# Editing a minibinder against a Caulobacter DUF3299 protein

The target, a DUF3299 domain-containing protein from Caulobacter: MILRRRLLTGAVALAALAPLSRARAHPGGDEQDISRDPMWAVLAATTLSQSPPDYAYQAQYPTEVRRLDGREIEISGFITPLSMERHARQFLLTRYAIDCCPENQPNELVEVLAEQPVLQQKSEQVRLRGRFQVQDNGQVGLLFRLAGAALV

The starting design, a 65-residue helical minibinder: MSEKKRGVIRRGKKIIEKIKEENPEIEKHPEFEKVIKDFIDAVYESDRLLYALKVLQHKLKKLAQ

The two are predicted to dock like this:
């Protein structure tokens, strides 16, 4: 009992001098690089497995995700371009910005098929409305599509 | 070369073969070999292996149009 109280007092005093470098060590993955749209938690509940020899994904879609299939949804995220076009109708919408963060897993991105070309900027989130579709392409890692999509 | 990168290359080959089956003349497209080379380079140069696969499929499908 006595050793715990004395050690805690000394440790607290020393620890107060160290935290500054850790507060700055993780600038990536903050609110400006992560979409906090609650839809991502819904989609990311899709579980993934891989098996040899090619490690293609097999996905288990929760009932909540399957109920979205064919329905109109809105979702915010970052644009990840699939080509060098300045404006494109096909691109990825991702939970994490492409340049800052660990690679988005298949359940953290949506293939977008937009009604009109969209400016391919990577820095700010966009909000899209479109028809949600389950797409089971485990070779490519495309689990979801947003068809007929438009900026909101 | 890591086992993850070997797996990604195998998946890329399957994507290429599927698209070739669906589009028998795609090998004649002047950009075909470049798209494949860019994919292989991306696998060796980057840890964004899943993105490389998606770019490969997208670019091949555009050549087939």
């Amino acid at each position: 009992m006595i050793l715990r109280r004395r050690l805690l007092t000394g440790a607290v005093a020393l620890a107060a001098l160290a935290p500054l470098s850790r507060a700055r060590a993780h600038p990536g993955g903050d609110e400006q690089d992560i979409s906090r749209d609650p839809m991502w938690a819904v989609l990311a509940a899709t579980t993934l497995s891989q098996s040899p020899p090619d490690y293609a994904y097999q996905a288990q879609y929760p009932t909540e995700v399957r109920r979205l299939d064919g329905r109109e949804i809105e979702i915010s995220g970052f644009i990840t371009p699939l080509s060098m076009e300045r404006h494109a109708r096909q691109f990825l919408l991702t939970r994490y910005a492409i340049d800052c963060c660990p690679e988005n897993q298949p359940n953290e991105l949506v293939e977008v098929l937009a009604e009109q070309p969209v400016l391919q900027q990577k820095s700010e989130q966009v909000r899209l409305r479109g028809r949600f579709q389950v797409q089971d392409n485990g070779q490519v890692g495309l689990l979801f599509r947003l068809a007929g999509a438009a900026l909101v | 070369m890591s086992e993850k990168k070997r797996g990604v290359i195998r998946r890329g080959k399957k994507i290429i073969e599927k698209i070739k089956e669906e589009n028998p003349e795609i090998e004649k497209h002047p950009e075909f070999e470049k798209v494949i080379k860019d994919f292989i380079d991306a696998v060796y140069e980057s840890d964004r292996l899943l993105y490389a696969l998606k770019v490969l499929q997208h670019k091949l499908k555009k050549l087939a149009q």

The site is mostly loops, with some strand residues. The binder's first helix lies along target P53 to Y57 and reaches Q139. Its third helix covers a hydrophobic patch formed by target L82, L92, L109, V140 and L142, and the turn leading into that helix meets the target loop from I98 to P106.

All structures and binding outcomes here are computed predictions, and nothing has been measured. Each variant is built from the incumbent, the best design so far, and compared with it.

## The third helix and its neighbours

The first variant is L53V, in the third helix, where the leucine only grazes target Q139 and V140. It comes out far ahead in the prediction and becomes the incumbent. The valine packs against target V140. Elsewhere, binder K4 gains a hydrogen bond to target Q50, and binder L50 trades packing on target Y57 and E103 for G141. The shorter side chain may let the helix seat better, though these modest shifts do not fully explain so large an effect.

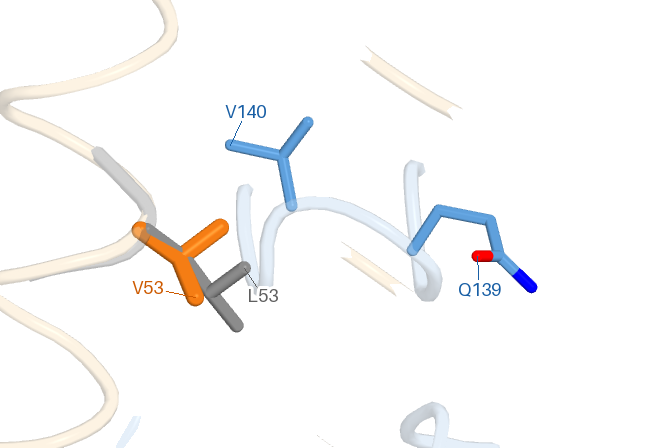
L53V beside target Q139 and V140, with the old binder overlaid on the new pose, the old side chain gray, the new one orange and the target blue. Each close-up shows one of several predicted models, with close polar atoms joined by dashes; the text goes by what most predictions agree on, which may be fewer bonds.

Next is V8R/L50F/Y51Q. Binder V8 skims target D54, L50 rests on target Q105, P106 and G141, and Y51 packs against target T80 and I98 while hydrogen bonding to the P81 backbone. The variant is far less likely to bind, by the model, and is dropped. No reliable bound structure emerges. Crowding at 50 or losing the ring at 51 could be responsible, as could arginine at 8.

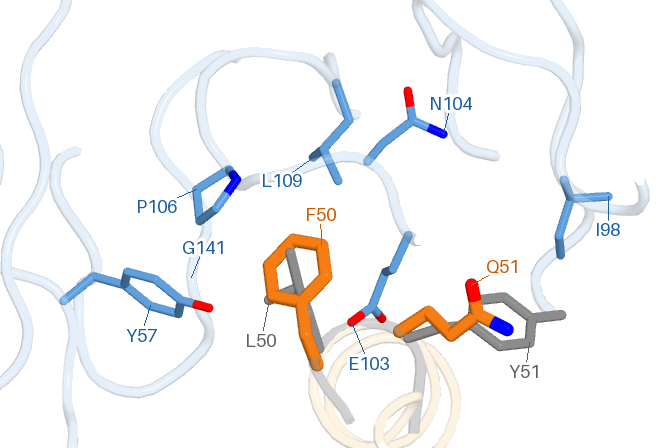
L50F and Y51Q overlaid on the incumbent's pose, near target Y57, I98, E103 and P106.

K4L/R10K/K54Q spans both contacting helices. Binder K4 meets target Q50 and Y55, and R10 holds target P53 and forms a salt bridge with D54. Binder K54 lies across target L92 and L109, hydrogen bonding to the G141 backbone. The combination is predicted to be very harmful, and again the model cannot place the binder with confidence. One possibility is that glutamine puts a polar amide among the leucines without lysine's reach to the backbone.

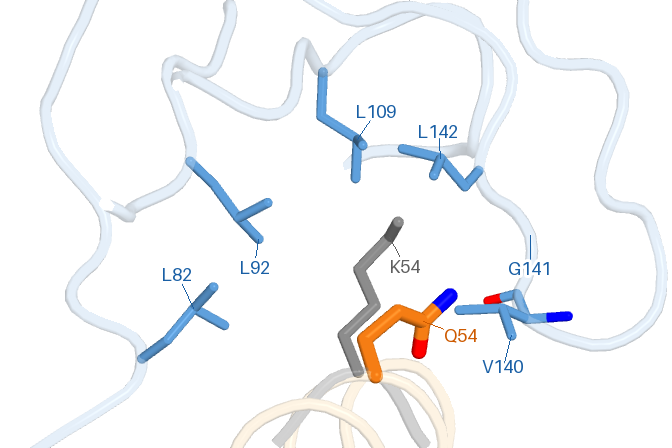
K54Q overlaid on the incumbent's pose, among target L82, L92, L109 and L142.

Y44I/K54I/K62R edits that same lysine, along with binder Y44, which has no lasting target contact, and K62, which pairs with target E85. This set is predicted to be helpful, and all three edits join L53V in the incumbent. I54 packs against target L82, L92, L109 and L142, while R62 keeps the salt bridge and I44 stays off the interface. A nonpolar side chain among leucines is a plausible source of the gain, since burying it carries little cost in lost hydration. The edits arrive together, however, so none can claim the credit.

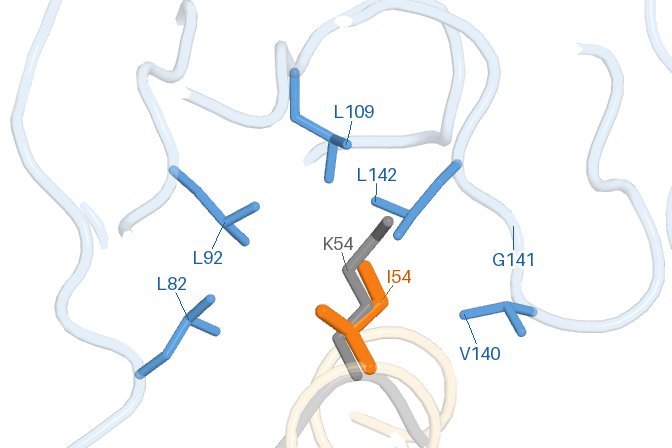
K54I amid target L82, L92, L109, V140 and L142.

## The turn and the first helix

V8I/R48I/L50V alters binder V8, at the fringe of target D54, and L50, on target Q105, P106 and G141. It also replaces R48, which hydrogen bonds to the backbone of target I98 and C101. The variant comes out behind in the prediction. I48 touches target E103, but its side chain cannot make arginine's hydrogen bonds. V50 loses target G141, and neighbouring binder Y51 gives up its bonds to the target P81 and E103 backbone, gaining one to N104. Disturbing this network probably contributes to the decline.

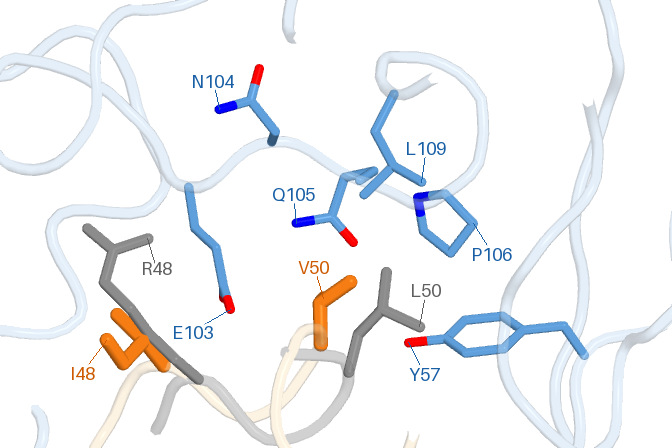
L50V and R48I near target E103, Q105 and P106, with the old binder overlaid on the new pose.

E3A/R10Y/I15Y stays within the first helix. Binder E3 brushes target Y55, R10 engages target P53 and D54, and I15 leans on target Q139 and V140. The edits are predicted to be harmless but bring no gain, so the incumbent stays. Y10 rests against target D54 without a salt bridge, and Y15 makes no persistent contact. The interactions given up appear to be dispensable.

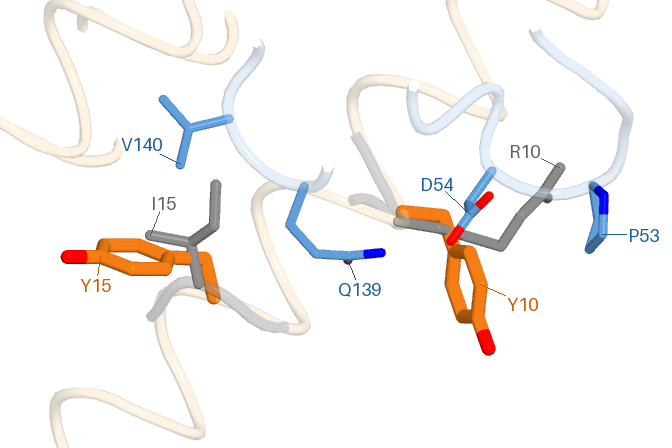
R10Y and I15Y with target P53, D54, Q139 and V140.

In G7R/V8R/R48D, binder G7 and V8 start with only glancing contact around target D54, while R48 bonds to the target I98 and C101 backbone. The change is expected to hurt badly. Neither new arginine finds a steady partner, and binder K4 loses target Q50 and Y55. D48 forfeits the backbone bonds and brings a negative charge close to target E103. Repulsion there is a likely factor, though bulk at 7 and 8 may also displace the first helix.

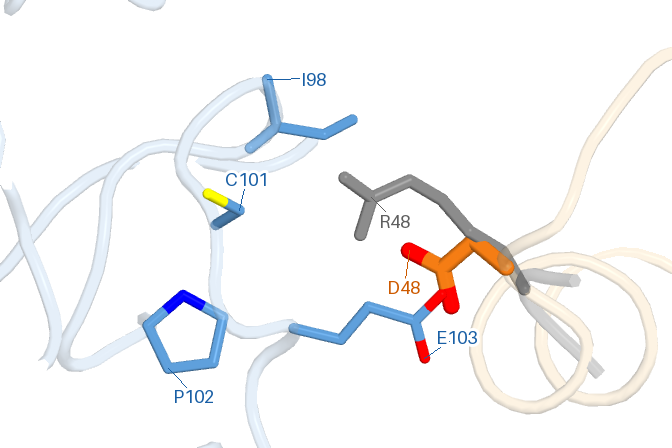
R48D beside target I98, C101, P102 and E103.

## The rim of the site

E3M alone replaces the binder glutamate that brushes target Y55. The prediction is essentially level. Methionine touches the ring just as lightly, suggesting that this position is too peripheral for added hydrophobicity to pay.

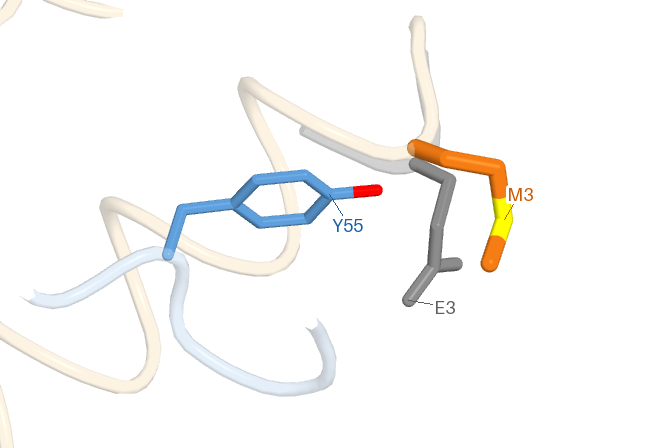
E3M next to target Y55.

K59R swaps a third-helix lysine in marginal contact with target L82. The variant is about as likely to bind as the incumbent, by the model. R59 has no stable target contact, which fits the lack of effect. A salt bridge appears between binder R48 and target D99, without evident benefit.

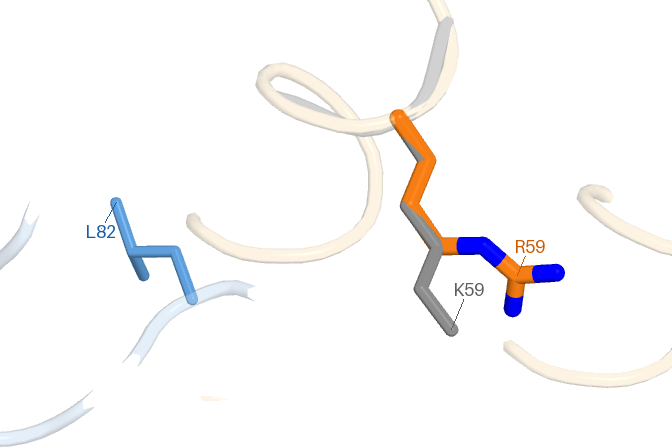
K59R near target L82.

## Along the target's D54 loop

E3R/R11A/I15L changes the peripheral binder E3, I15 on target Q139 and V140, and R11. That arginine packs along target D54 to A56 and hydrogen bonds to the backbone of D54, Y55 and Q139. The variant is predicted to be harmful. A11 scarcely reaches the target, while L15 retains V140 and R3 still only brushes Y55. Since other edits at 3 and 15 are tolerated, the likeliest cause is losing an arginine that bridges two target loops.

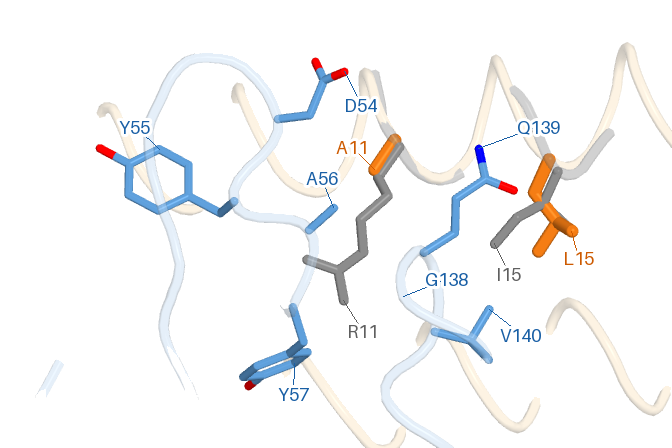
R11A and I15L facing target D54, Y55, A56, Q139 and V140.

With V8M/R10L/L50M, the residues replaced are binder V8 and R10, both by target D54, and L50, on target Q105, P106 and G141. This variant falls behind in the prediction. M8 has no steady contact, and L10 packs on target P53 and D54 without polar bonds. M50 reaches target Y57 and L109 but loses G141 and its backbone bond to E103. The longer side chain may unsettle the start of the third helix, although the other edits could share the blame.

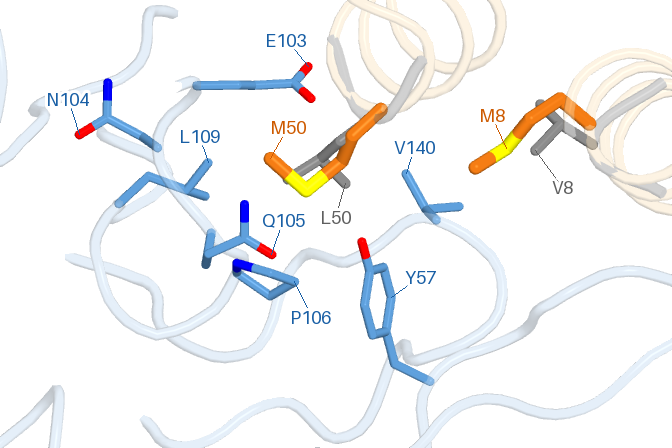
L50M and V8M with target Y57, E103, P106, L109 and V140.

R10M, by itself, replaces the binder arginine that bonds to the target P53 backbone and pairs with D54. The swap is predicted to be harmless, with no advantage. Methionine keeps packing on P53 and also rests on D54. The salt bridge apparently adds little, which points more toward positions 8 and 50 in the previous variant.

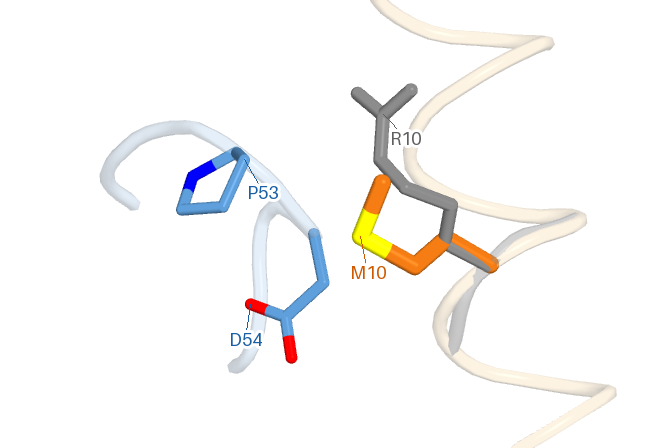
R10M against target P53 and D54.

K4Q edits the binder lysine that hydrogen bonds to target Q50 and lies against Y55. It is expected neither to help nor to hurt. Glutamine keeps the Y55 packing and loses the bond, which may be worth little where water can take its place.

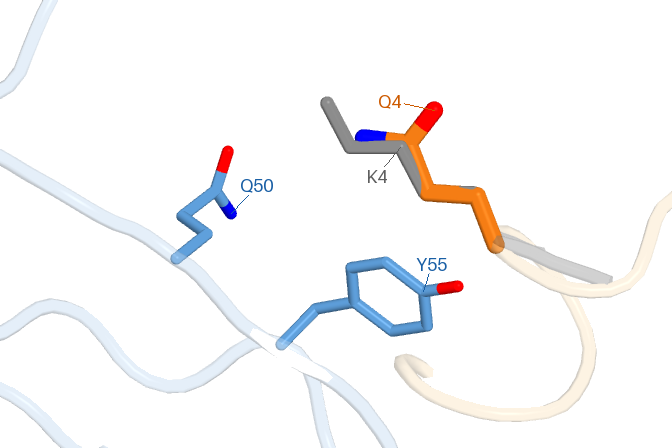
K4Q beside target Q50 and Y55.

E3D/K14Q/R62E involves binder E3, near target Y55, and the salt bridges from binder K14 to target D54 and from R62 to target E85. The variant draws level in the prediction. D3 hydrogen bonds to target Y55, and Q14 to target D54 and Q139, while E62 sits near the like-charged E85. Either the new bonds offset the losses, or these charge pairs matter little.

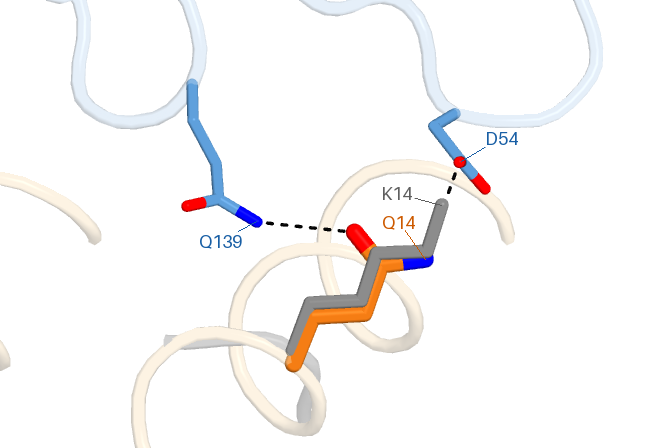
K14Q with target D54 and Q139.

K14A removes that lysine's packing and salt bridge with target D54, with no accompanying edit. The model finds binding about equally likely. Alanine merely grazes target Q139, so position 14 seems not to need a charge or a long side chain.

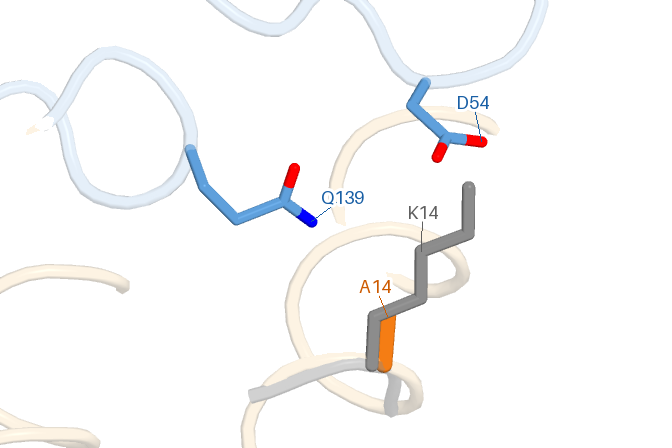
K14A near target D54 and Q139.

E3D alone shortens the acidic binder side chain at the edge of target Y55. The predicted effect is neutral. Aspartate again hydrogen bonds to Y55, but a new bond on the rim may do no more than replace one to water.

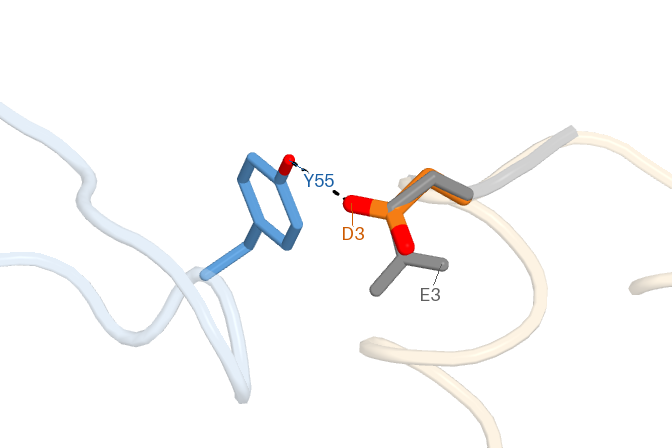
E3D beside target Y55.

## The C-terminal half of the third helix

V55G/Q57S/H58Y changes binder V55, just within reach of target L82, Q57, on target V140, and H58, against target L82 and Q90. The variant comes out even in the prediction and is not kept. G55 loses contact, S57 still meets target V140, and Y58 adds target S83. Meanwhile, binder I54 loses target L82, and binder Y51 shifts from target T80 and P81 toward E103 and N104. Gains and losses may cancel.

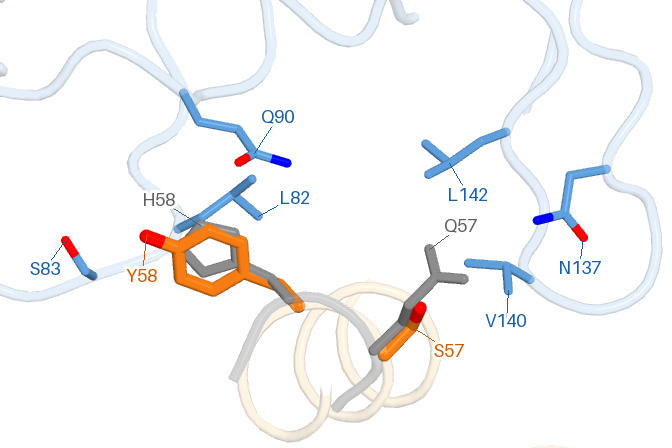
H58Y and Q57S with target L82, S83, Q90 and V140.

## What this target wants

The best design carries Y44I/L53V/K54I/K62R and is far more likely to bind than the start, by the model.

Its sequence: MSEKKRGVIRRGKKIIEKIKEENPEIEKHPEFEKVIKDFIDAVIESDRLLYAVIVLQHKLKRLAQ

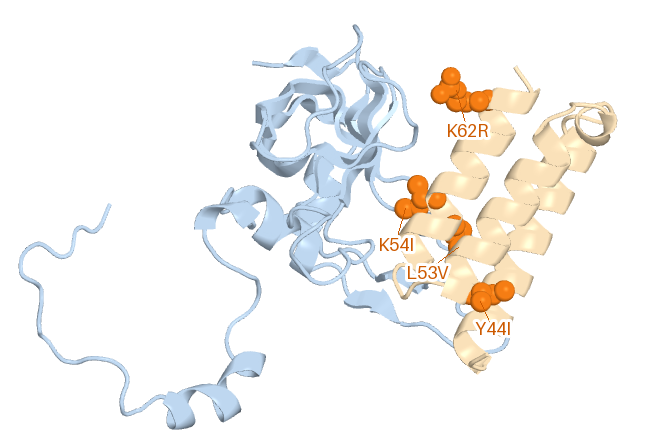
The whole complex, with the target pale blue, the binder pale orange and the side chains that differ from the start as orange spheres.

The predictions favor a compact, nonpolar face on the binder's third helix. Valine at 53, against target V140, is the only gain traced to a single edit. Isoleucine at 54 appears to suit the patch of target L82, L92, L109 and L142.

Around that core, they favor binder arginines that reach target backbone: R11 between the D54 and Q139 loops, and R48 at I98 and C101. They also favor keeping binder L50 and Y51, where the main chain bonds to target E103. The evidence for these residues comes from combined edits, so each one's share is uncertain.

Binder positions 3, 4, 10, 14 and 59 tolerate single substitutions, and adding polar contacts on the rim brings no predicted gain. The choices to avoid, again judging from combinations, are an acid at 48 beside target E103, glutamine at 51 or 54, alanine at 11, and larger side chains at 7 and 8.